A helical protein surface that mixes charged and nonpolar side chains poses a double problem: a binder must cover the nonpolar groups while compensating the charges it takes out of water. The target here, a bacterial GST N-terminal domain-containing protein, offered such a surface to an antibody Fv, with a proline, a tyrosine and several lysines on one helix and acidic residues on another.

Target sequence: MLELYANAGCPYCQKVLKKLSELQIDFIWRSHDFMAGEKSWGFKIGGKTQVPLLLDQQKGVVMYESDSILEYLDEKYS

Starting Fv: VH: EVQLVESGGGLVQPGGSLRLSCAASGYDIIYDYTNWVRQAPGKGLEWVGRINPYSGTTQYSGKFKGRFTISADTSKNTAYLQMNSLRAEDTAVYYCARENSLKGGNIDVWGQGTLVTVSS VL: DIQMTQSPSSLSASVGDRVTITCRSSQSLKSEFGRIRLEWYQQKPGKAPKLLIYKASSLESGVPSRFSGSGSGTDFTLTISSLQPEDFATYYCFQNRETPFTFGQGTKVEIK

In silico complex, binder last:
């Protein structure tokens, strides 16, 4: 099960959401708390306070950057 | 319908400046890079640069050495190409084009182009 | 910077001919995840370019099946299997693997 650490107001996150929908991939939306800073689960997993963050635990992938995430999804899940 | 419309081209003297506009409709520019590509008369296509309108991040071909600046105004759904210190070799049709991130960064929509002529 | 070299610069052909255009990149166009960042564009006089092929071999929606692309490293080919009157145009390869993005110099396909 893919997990996306994201915020609804972030256009980069919205692009990743649209891609996941196009590919018909079920995933877990993990709401990012910017106020938590380094205490957030996204930071603990990825090492930055940045979104979007994709976690593909089955493939052992932790990934930032929406452009990279979009390409990863296209190449590994299409 | 997704459309891009360039404007602001014309005749300008060497050393002059000109600002081109790229008005987008049918989509919100905040989601995609906007590219500028030019074509001198009878010549090939040449990438000028691009902008991410959300972050303001830009990349340029090194050929222009800081003479060209790309910007965007998301409230007007418009990107701009500011050209300074113009030279005769900058004479070209200038296109703006959408880099569609959902299609893996393909440049899928182009404007009609606007002609810039640099002549004394 | 990645340089793109197209061959030939021009060719003359008749309707029905098989046409092959080649493109060579100075570096691999394969991305971290295996996507081949090579595209082919068609441009008719006075018009904006039109995307034909992306990922070296994937046909853009609405593009006739007589167009095909191949290649995977630094050597790429655009083929038109049976040239039609509307195919007389200039064709460009384009890399979007890394900025600055670059076009080949173009190949003009003319009526014999």
């Amino acid at each position: 099960m893919l997990e996306l650490y994201a915020n609804a107001g972030c256009p980069y996150c919205q692009k990743v959401l649209k891609k996941l929908s196009e590919l018909q991939i079920d995933f877990i939306w993990r709401s990012h708390d910017f106020m938590a800073g380094e205490k957030s689960w996204g930071f603990k997993i990825g090492g930055k306070t940045q979104v979007p963050l994709l976690l593909d635990q089955q493939k052992g992938v932790v990934m930032y950057e929406s452009d990279s995430i979009l390409e990863y999804l296209d190449e590994k899940y299409s | 319908e997704v459309q891009l419309v360039e404007s602001g081209g014309g005749l300008v003297q060497p050393g002059g400046s000109l600002r081109l506009s790229c008005a987008a409709s049918g989509y919100d520019i905040i989601y995609d890079y906007t590219n500028w590509v030019r074509q001198a008369p009878g010549k090939g296509l040449e990438w000028v640069g691009r902008i991410n309108p959300y972050s303001g991040t830009t990349q340029y071909s090194g050929k222009f050495k800081g003479r060209f600046t790309i910007s965007a105004d998301t409230s007007k759904n418009t990107a701009y190409l500011q050209m300074n210190s113009l030279r005769a070799e900058d004479t070209a049709v200038y296109y703006c084009a959408r880099e569609n991130s959902l299609k893996g960064g393909n440049i899928d929509v182009w404007g009609q182009g606007t002609l810039v002529t640099v002549s004394s | 910077d990645i340089q793109m070299t197209q061959s030939p610069s021009s060719l003359s052909a008749s309707v029905g001919d098989r046409v092959t255009i080649t493109c060579r990149s100075s570096q691999s166009l394969k991305s971290e995840f295996g996507r081949i960042r090579l595209e082919w564009y068609q441009q008719k006089p006075g018009k904006a370019p039109k995307l034909l092929i992306y990922k070296a071999s994937s046909l853009e929606s609405g593009v006739p099946s007589r167009f095909s692309g191949s290649g995977s490293g630094t050597d790429f080919t655009l083929t038109i299997s049976s040239l039609q009157p509307e195919d007389f145009a200039t064709y460009y390869c384009f890399q979007n693997r890394e900025t600055p993005f670059t076009f080949g110099q173009g190949t003009k396909v003319e009526i014999k």

Nothing was measured at the bench; every structure and outcome below was a computed prediction. Numbering runs sequentially along each chain. Binder residues are marked VH or VL, and unmarked residues belong to the target. Each change was compared with the parent sequence, the best design up to that point.

The first round changed VH tyrosine 54, which lay against Pro11 and Tyr12, to arginine. The outcome for predicted binding was a steep decline. The Fv could no longer be placed reliably on the target, perhaps because a flexible, charged chain was a poor substitute for a ring resting on two other rings.

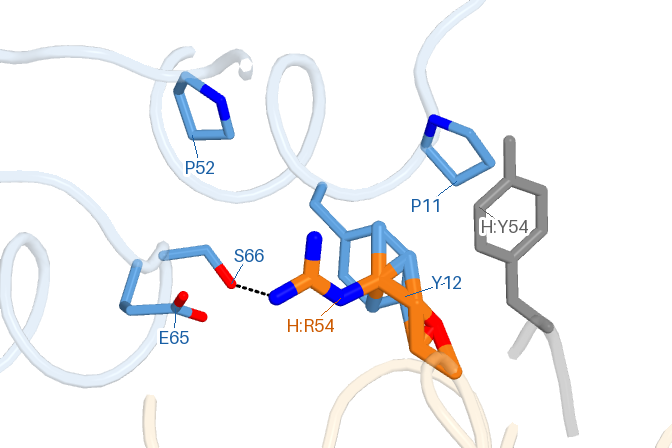
VH tyrosine 54 (gray) to arginine (orange), with target residues in blue, including Pro11 and Tyr12. These views use one predicted model apiece and draw its polar contacts as dashes; the description keeps to bonds found in a majority of the models.

The second round changed VH tyrosine 31 to phenylalanine. The tyrosine had touched Pro11, Gln14 and Lys15 and hydrogen-bonded to Gln14. With this change, predicted binding improved, and the variant became the parent sequence. Phenylalanine still packed against Pro11 and Gln14, lost the Gln14 hydrogen bond, and met Lys15 through a backbone hydrogen bond. The hydroxyl may have cost more to remove from water than its bond repaid.

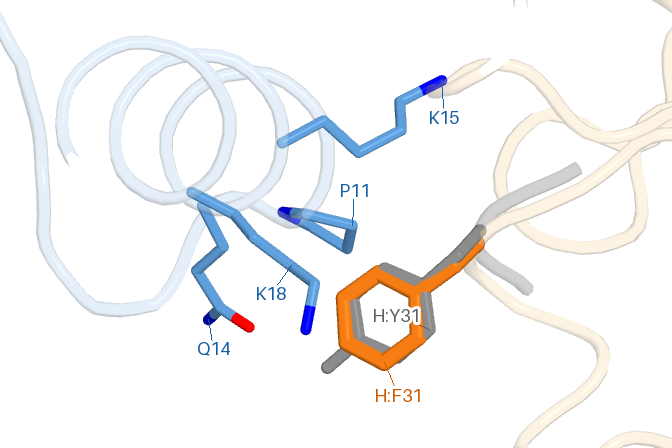
VH tyrosine 31 to phenylalanine, beside Pro11, Gln14, Lys15 and Lys18.

Next, VH phenylalanine 31 to glycine removed that ring from Pro11 and Gln14. The change was expected to lower affinity sharply. No dependable complex emerged, suggesting that the site needed a side chain to cover it.

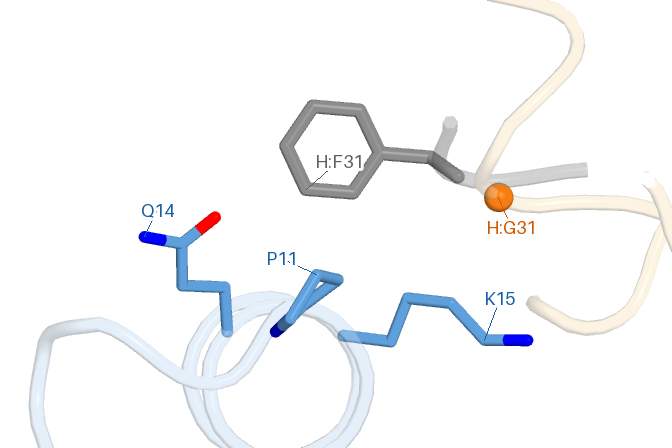
VH phenylalanine 31 to glycine, beside Pro11, Gln14 and Lys15.

Round four changed VL serine 31, a hydrogen-bond partner of Glu71, to leucine. This yielded a binder predicted to grip far less firmly than the parent sequence. Its placement was uncertain, but a larger side chain unable to donate a hydrogen bond plausibly suited the carboxylate poorly.

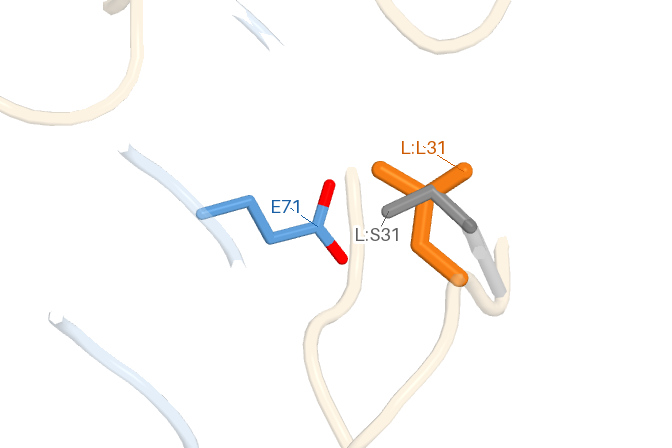
VL serine 31 to leucine, overlaid on the parent pose near Glu71.

In round five, VH serine 55, which only grazed Tyr12, was changed to leucine. The modelled outcome was a decline in binding. Leucine packed against Tyr12 and VH Phe31 gained packing with Lys15, but VL Phe33 lost a backbone hydrogen bond to Glu71. The added bulk may have shifted the whole Fv.

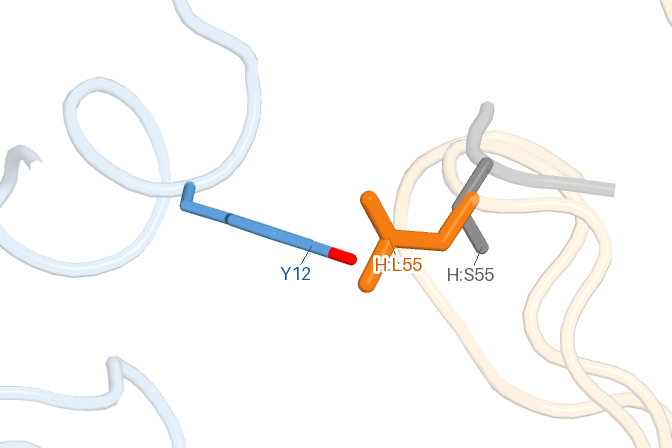
VH serine 55 to leucine, beside Tyr12.

Round six changed VL glutamate 32, in light contact with Ser68 and Glu71, to lysine. With the charge reversed, predicted binding held about steady, and the parent sequence was kept. Lysine merely brushed Glu71, so the position was probably too peripheral for charge to matter much.

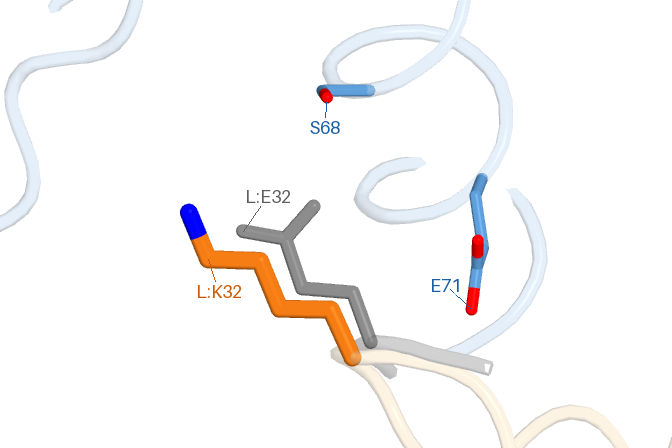
VL glutamate 32 to lysine, near Ser68 and Glu71.

Round seven changed VL phenylalanine 33 to alanine. Its ring had spanned Met63, Ser68, Glu71, Tyr72 and Glu75. The substitution was expected to lower affinity greatly, and it left the binding orientation unresolved. A methyl group presumably could not cover so broad a patch.

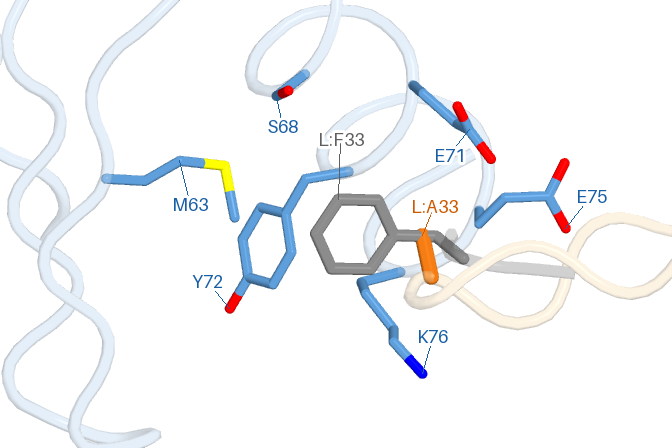
VL phenylalanine 33 to alanine, among Met63, Ser68, Glu71, Tyr72, Glu75 and Lys76.

Round eight changed VH asparagine 52, hydrogen-bonded to Tyr12, to aspartate. The resulting binder was predicted to hold the target far more firmly and became the parent sequence. Aspartate kept the hydrogen bond and also packed against Tyr12, while VH Phe31 added packing with Lys15. A carboxylate is a stronger acceptor than an amide of nearly the same shape, which may have suited the tyrosine hydroxyl.

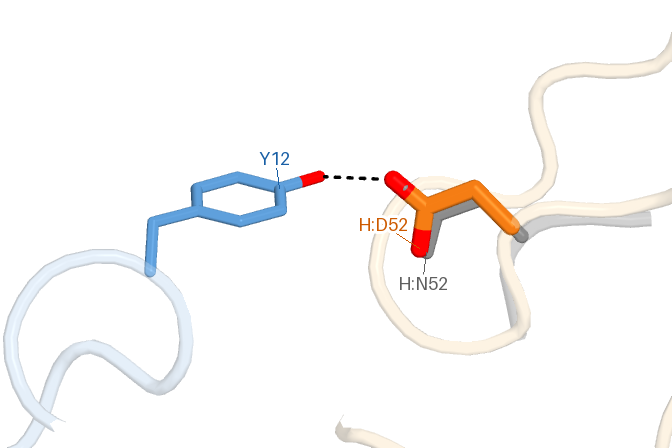
VH asparagine 52 to aspartate, beside Tyr12.

The ninth change was VH leucine 102 to serine. Leucine had rested against Lys18 and Lys19, with a backbone hydrogen bond to the latter. The result was a decline in computed binding. Serine preserved the bond but lost the packing, suggesting that the hydrocarbon stems of these lysines were useful nonpolar surface.

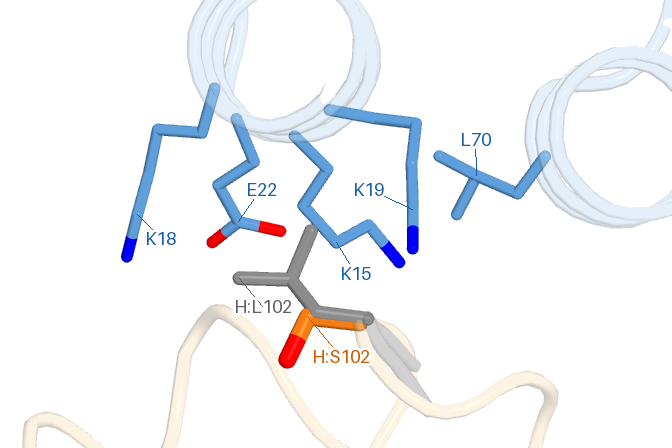
VH leucine 102 to serine, near Lys15, Lys18, Lys19, Glu22 and Leu70.

Round ten changed VL glycine 34, which scarcely reached Glu71, to leucine. With leucine there, predicted binding weakened. The new side chain found no lasting target contact, and VL Phe33 lost its backbone hydrogen bond to Glu71. Glycine may have allowed a loop shape that leucine resisted.

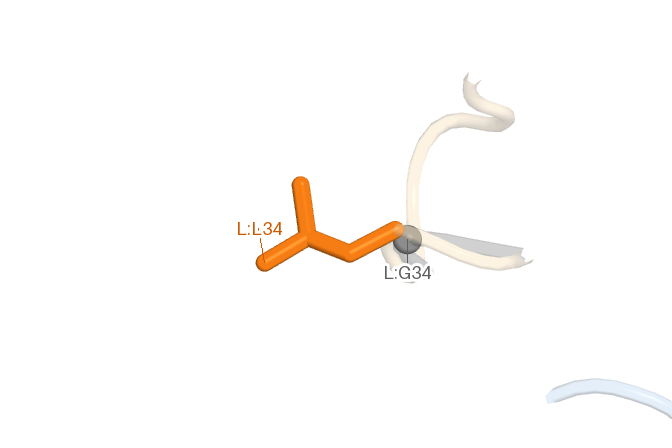
VL glycine 34 to leucine, with no target residue close enough to draw.

Round eleven changed VL arginine 37, which formed a salt bridge with Glu71, to glutamate. This was expected to reduce affinity. Two carboxylates now lay close together, so repulsion had probably replaced attraction.

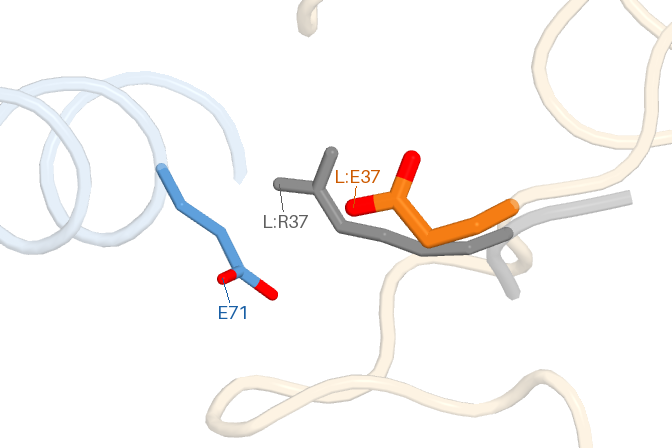
VL arginine 37 to glutamate, beside Glu71.

Round twelve changed VH phenylalanine 31, by then packed against Pro11, Gln14 and Lys15, to leucine. The modelled binder gripped less firmly than the parent sequence. Leucine retained the Pro11 and Lys15 contacts, including the backbone bond, but lost Gln14. A new salt bridge between VL Arg35 and Asp74 apparently did not make up for the missing ring.

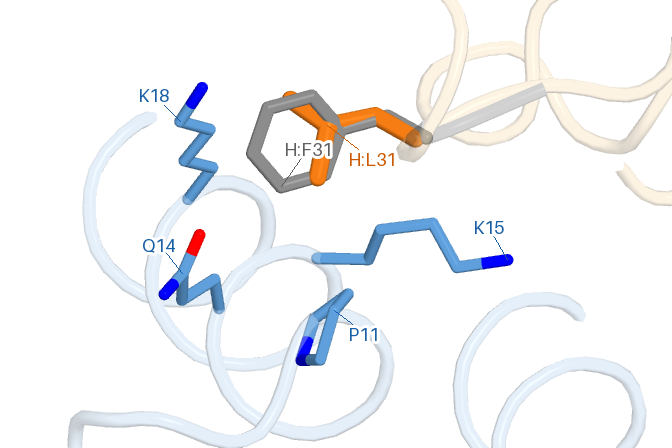
VH phenylalanine 31 to leucine, beside Pro11, Gln14, Lys15 and Lys18.

In round thirteen, VH serine 55, at the fringe of Tyr12, was changed to tyrosine. The predicted outcome was a large decline in binding. The new ring packed against Tyr12, and the contacts did not explain the loss. Together with the leucine result, it suggested a poor tolerance for bulk here.

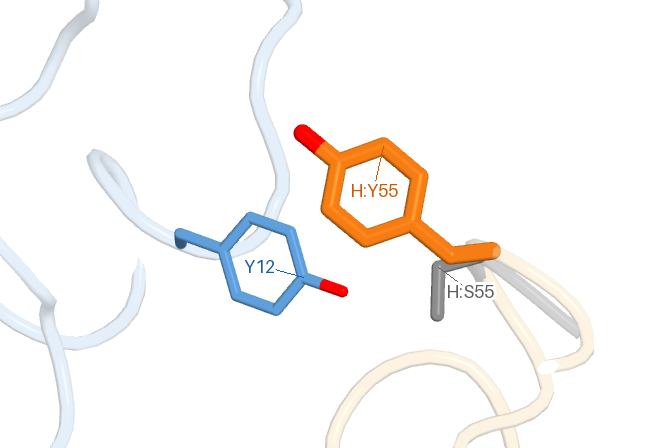
VH serine 55 to tyrosine, beside Tyr12.

Round fourteen changed VL serine 31, still hydrogen-bonded to Glu71, to aspartate. With this change, predicted binding weakened severely, and no trustworthy arrangement of the complex was found. Like leucine, aspartate lacked the donor hydroxyl, and its charge probably repelled Glu71 as well.

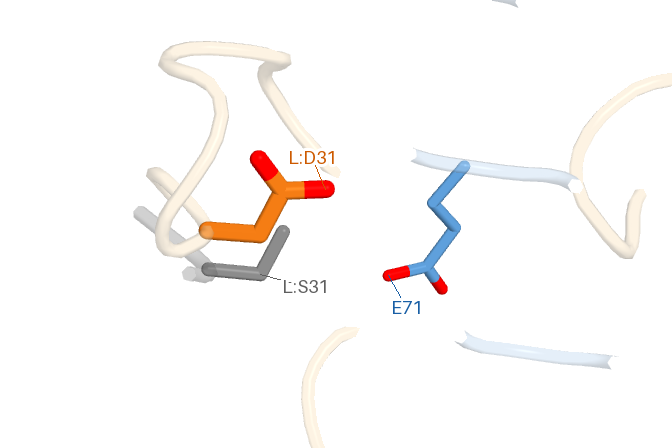
VL serine 31 to aspartate, near Glu71.

Round fifteen changed VH phenylalanine 31 to arginine, replacing the ring that covered Pro11, Gln14 and Lys15. Affinity was expected to fall steeply. The Fv had no well-defined position, but a positive charge near Lys15 and the loss of aromatic packing were plausible causes.

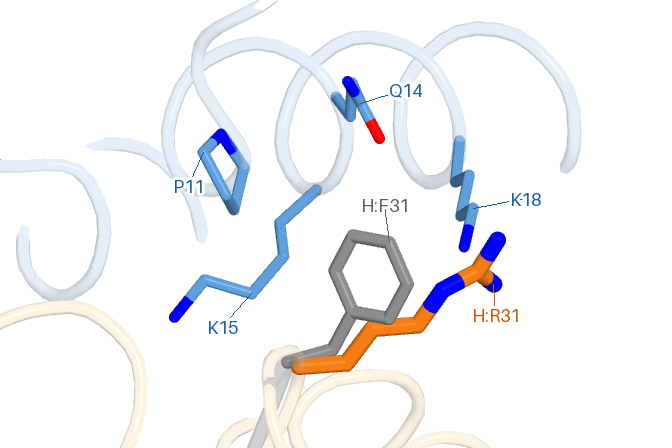
VH phenylalanine 31 to arginine, overlaid on the parent pose near Pro11, Gln14, Lys15 and Lys18.

The best design carried two changes, VH tyrosine 31 to phenylalanine and VH asparagine 52 to aspartate. It was predicted to bind far better than the starting Fv, although confidence in its interface was only moderate.

Final Fv: VH: EVQLVESGGGLVQPGGSLRLSCAASGYDIIFDYTNWVRQAPGKGLEWVGRIDPYSGTTQYSGKFKGRFTISADTSKNTAYLQMNSLRAEDTAVYYCARENSLKGGNIDVWGQGTLVTVSS VL: DIQMTQSPSSLSASVGDRVTITCRSSQSLKSEFGRIRLEWYQQKPGKAPKLLIYKASSLESGVPSRFSGSGSGTDFTLTISSLQPEDFATYYCFQNRETPFTFGQGTKVEIK

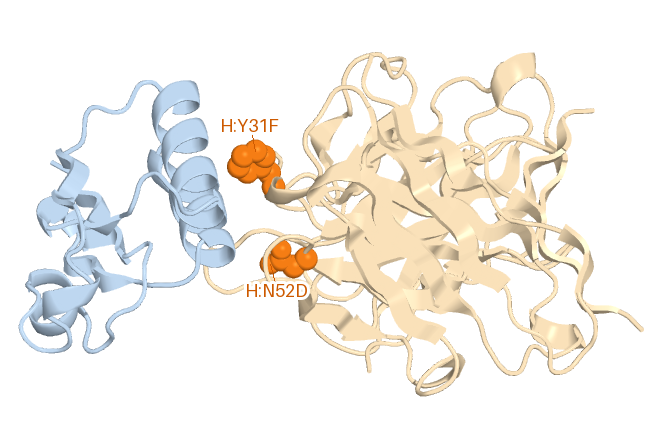
The final complex, with the target pale blue, the binder pale orange, and VH Phe31 and VH Asp52 as orange spheres.

Around Pro11 and Tyr12, the predictions favored phenylalanine at VH 31, tyrosine at VH 54 and a compact, charged acceptor, aspartate, at VH 52. Against the stems of Lys18 and Lys19 they favored nonpolar VH Leu102. On the acidic helix they favored the broad ring of VL Phe33, with a small donor at VL 31 and a positive charge at VL 37 facing Glu71. VL Arg35 and VL Lys55 formed salt bridges with Glu75 but were never varied. The changes to avoid, by these predictions, were removing the rings, placing acids at VL 31 or VL 37, and enlarging VH Ser55 or VL Gly34, even where the extra bulk made a new contact.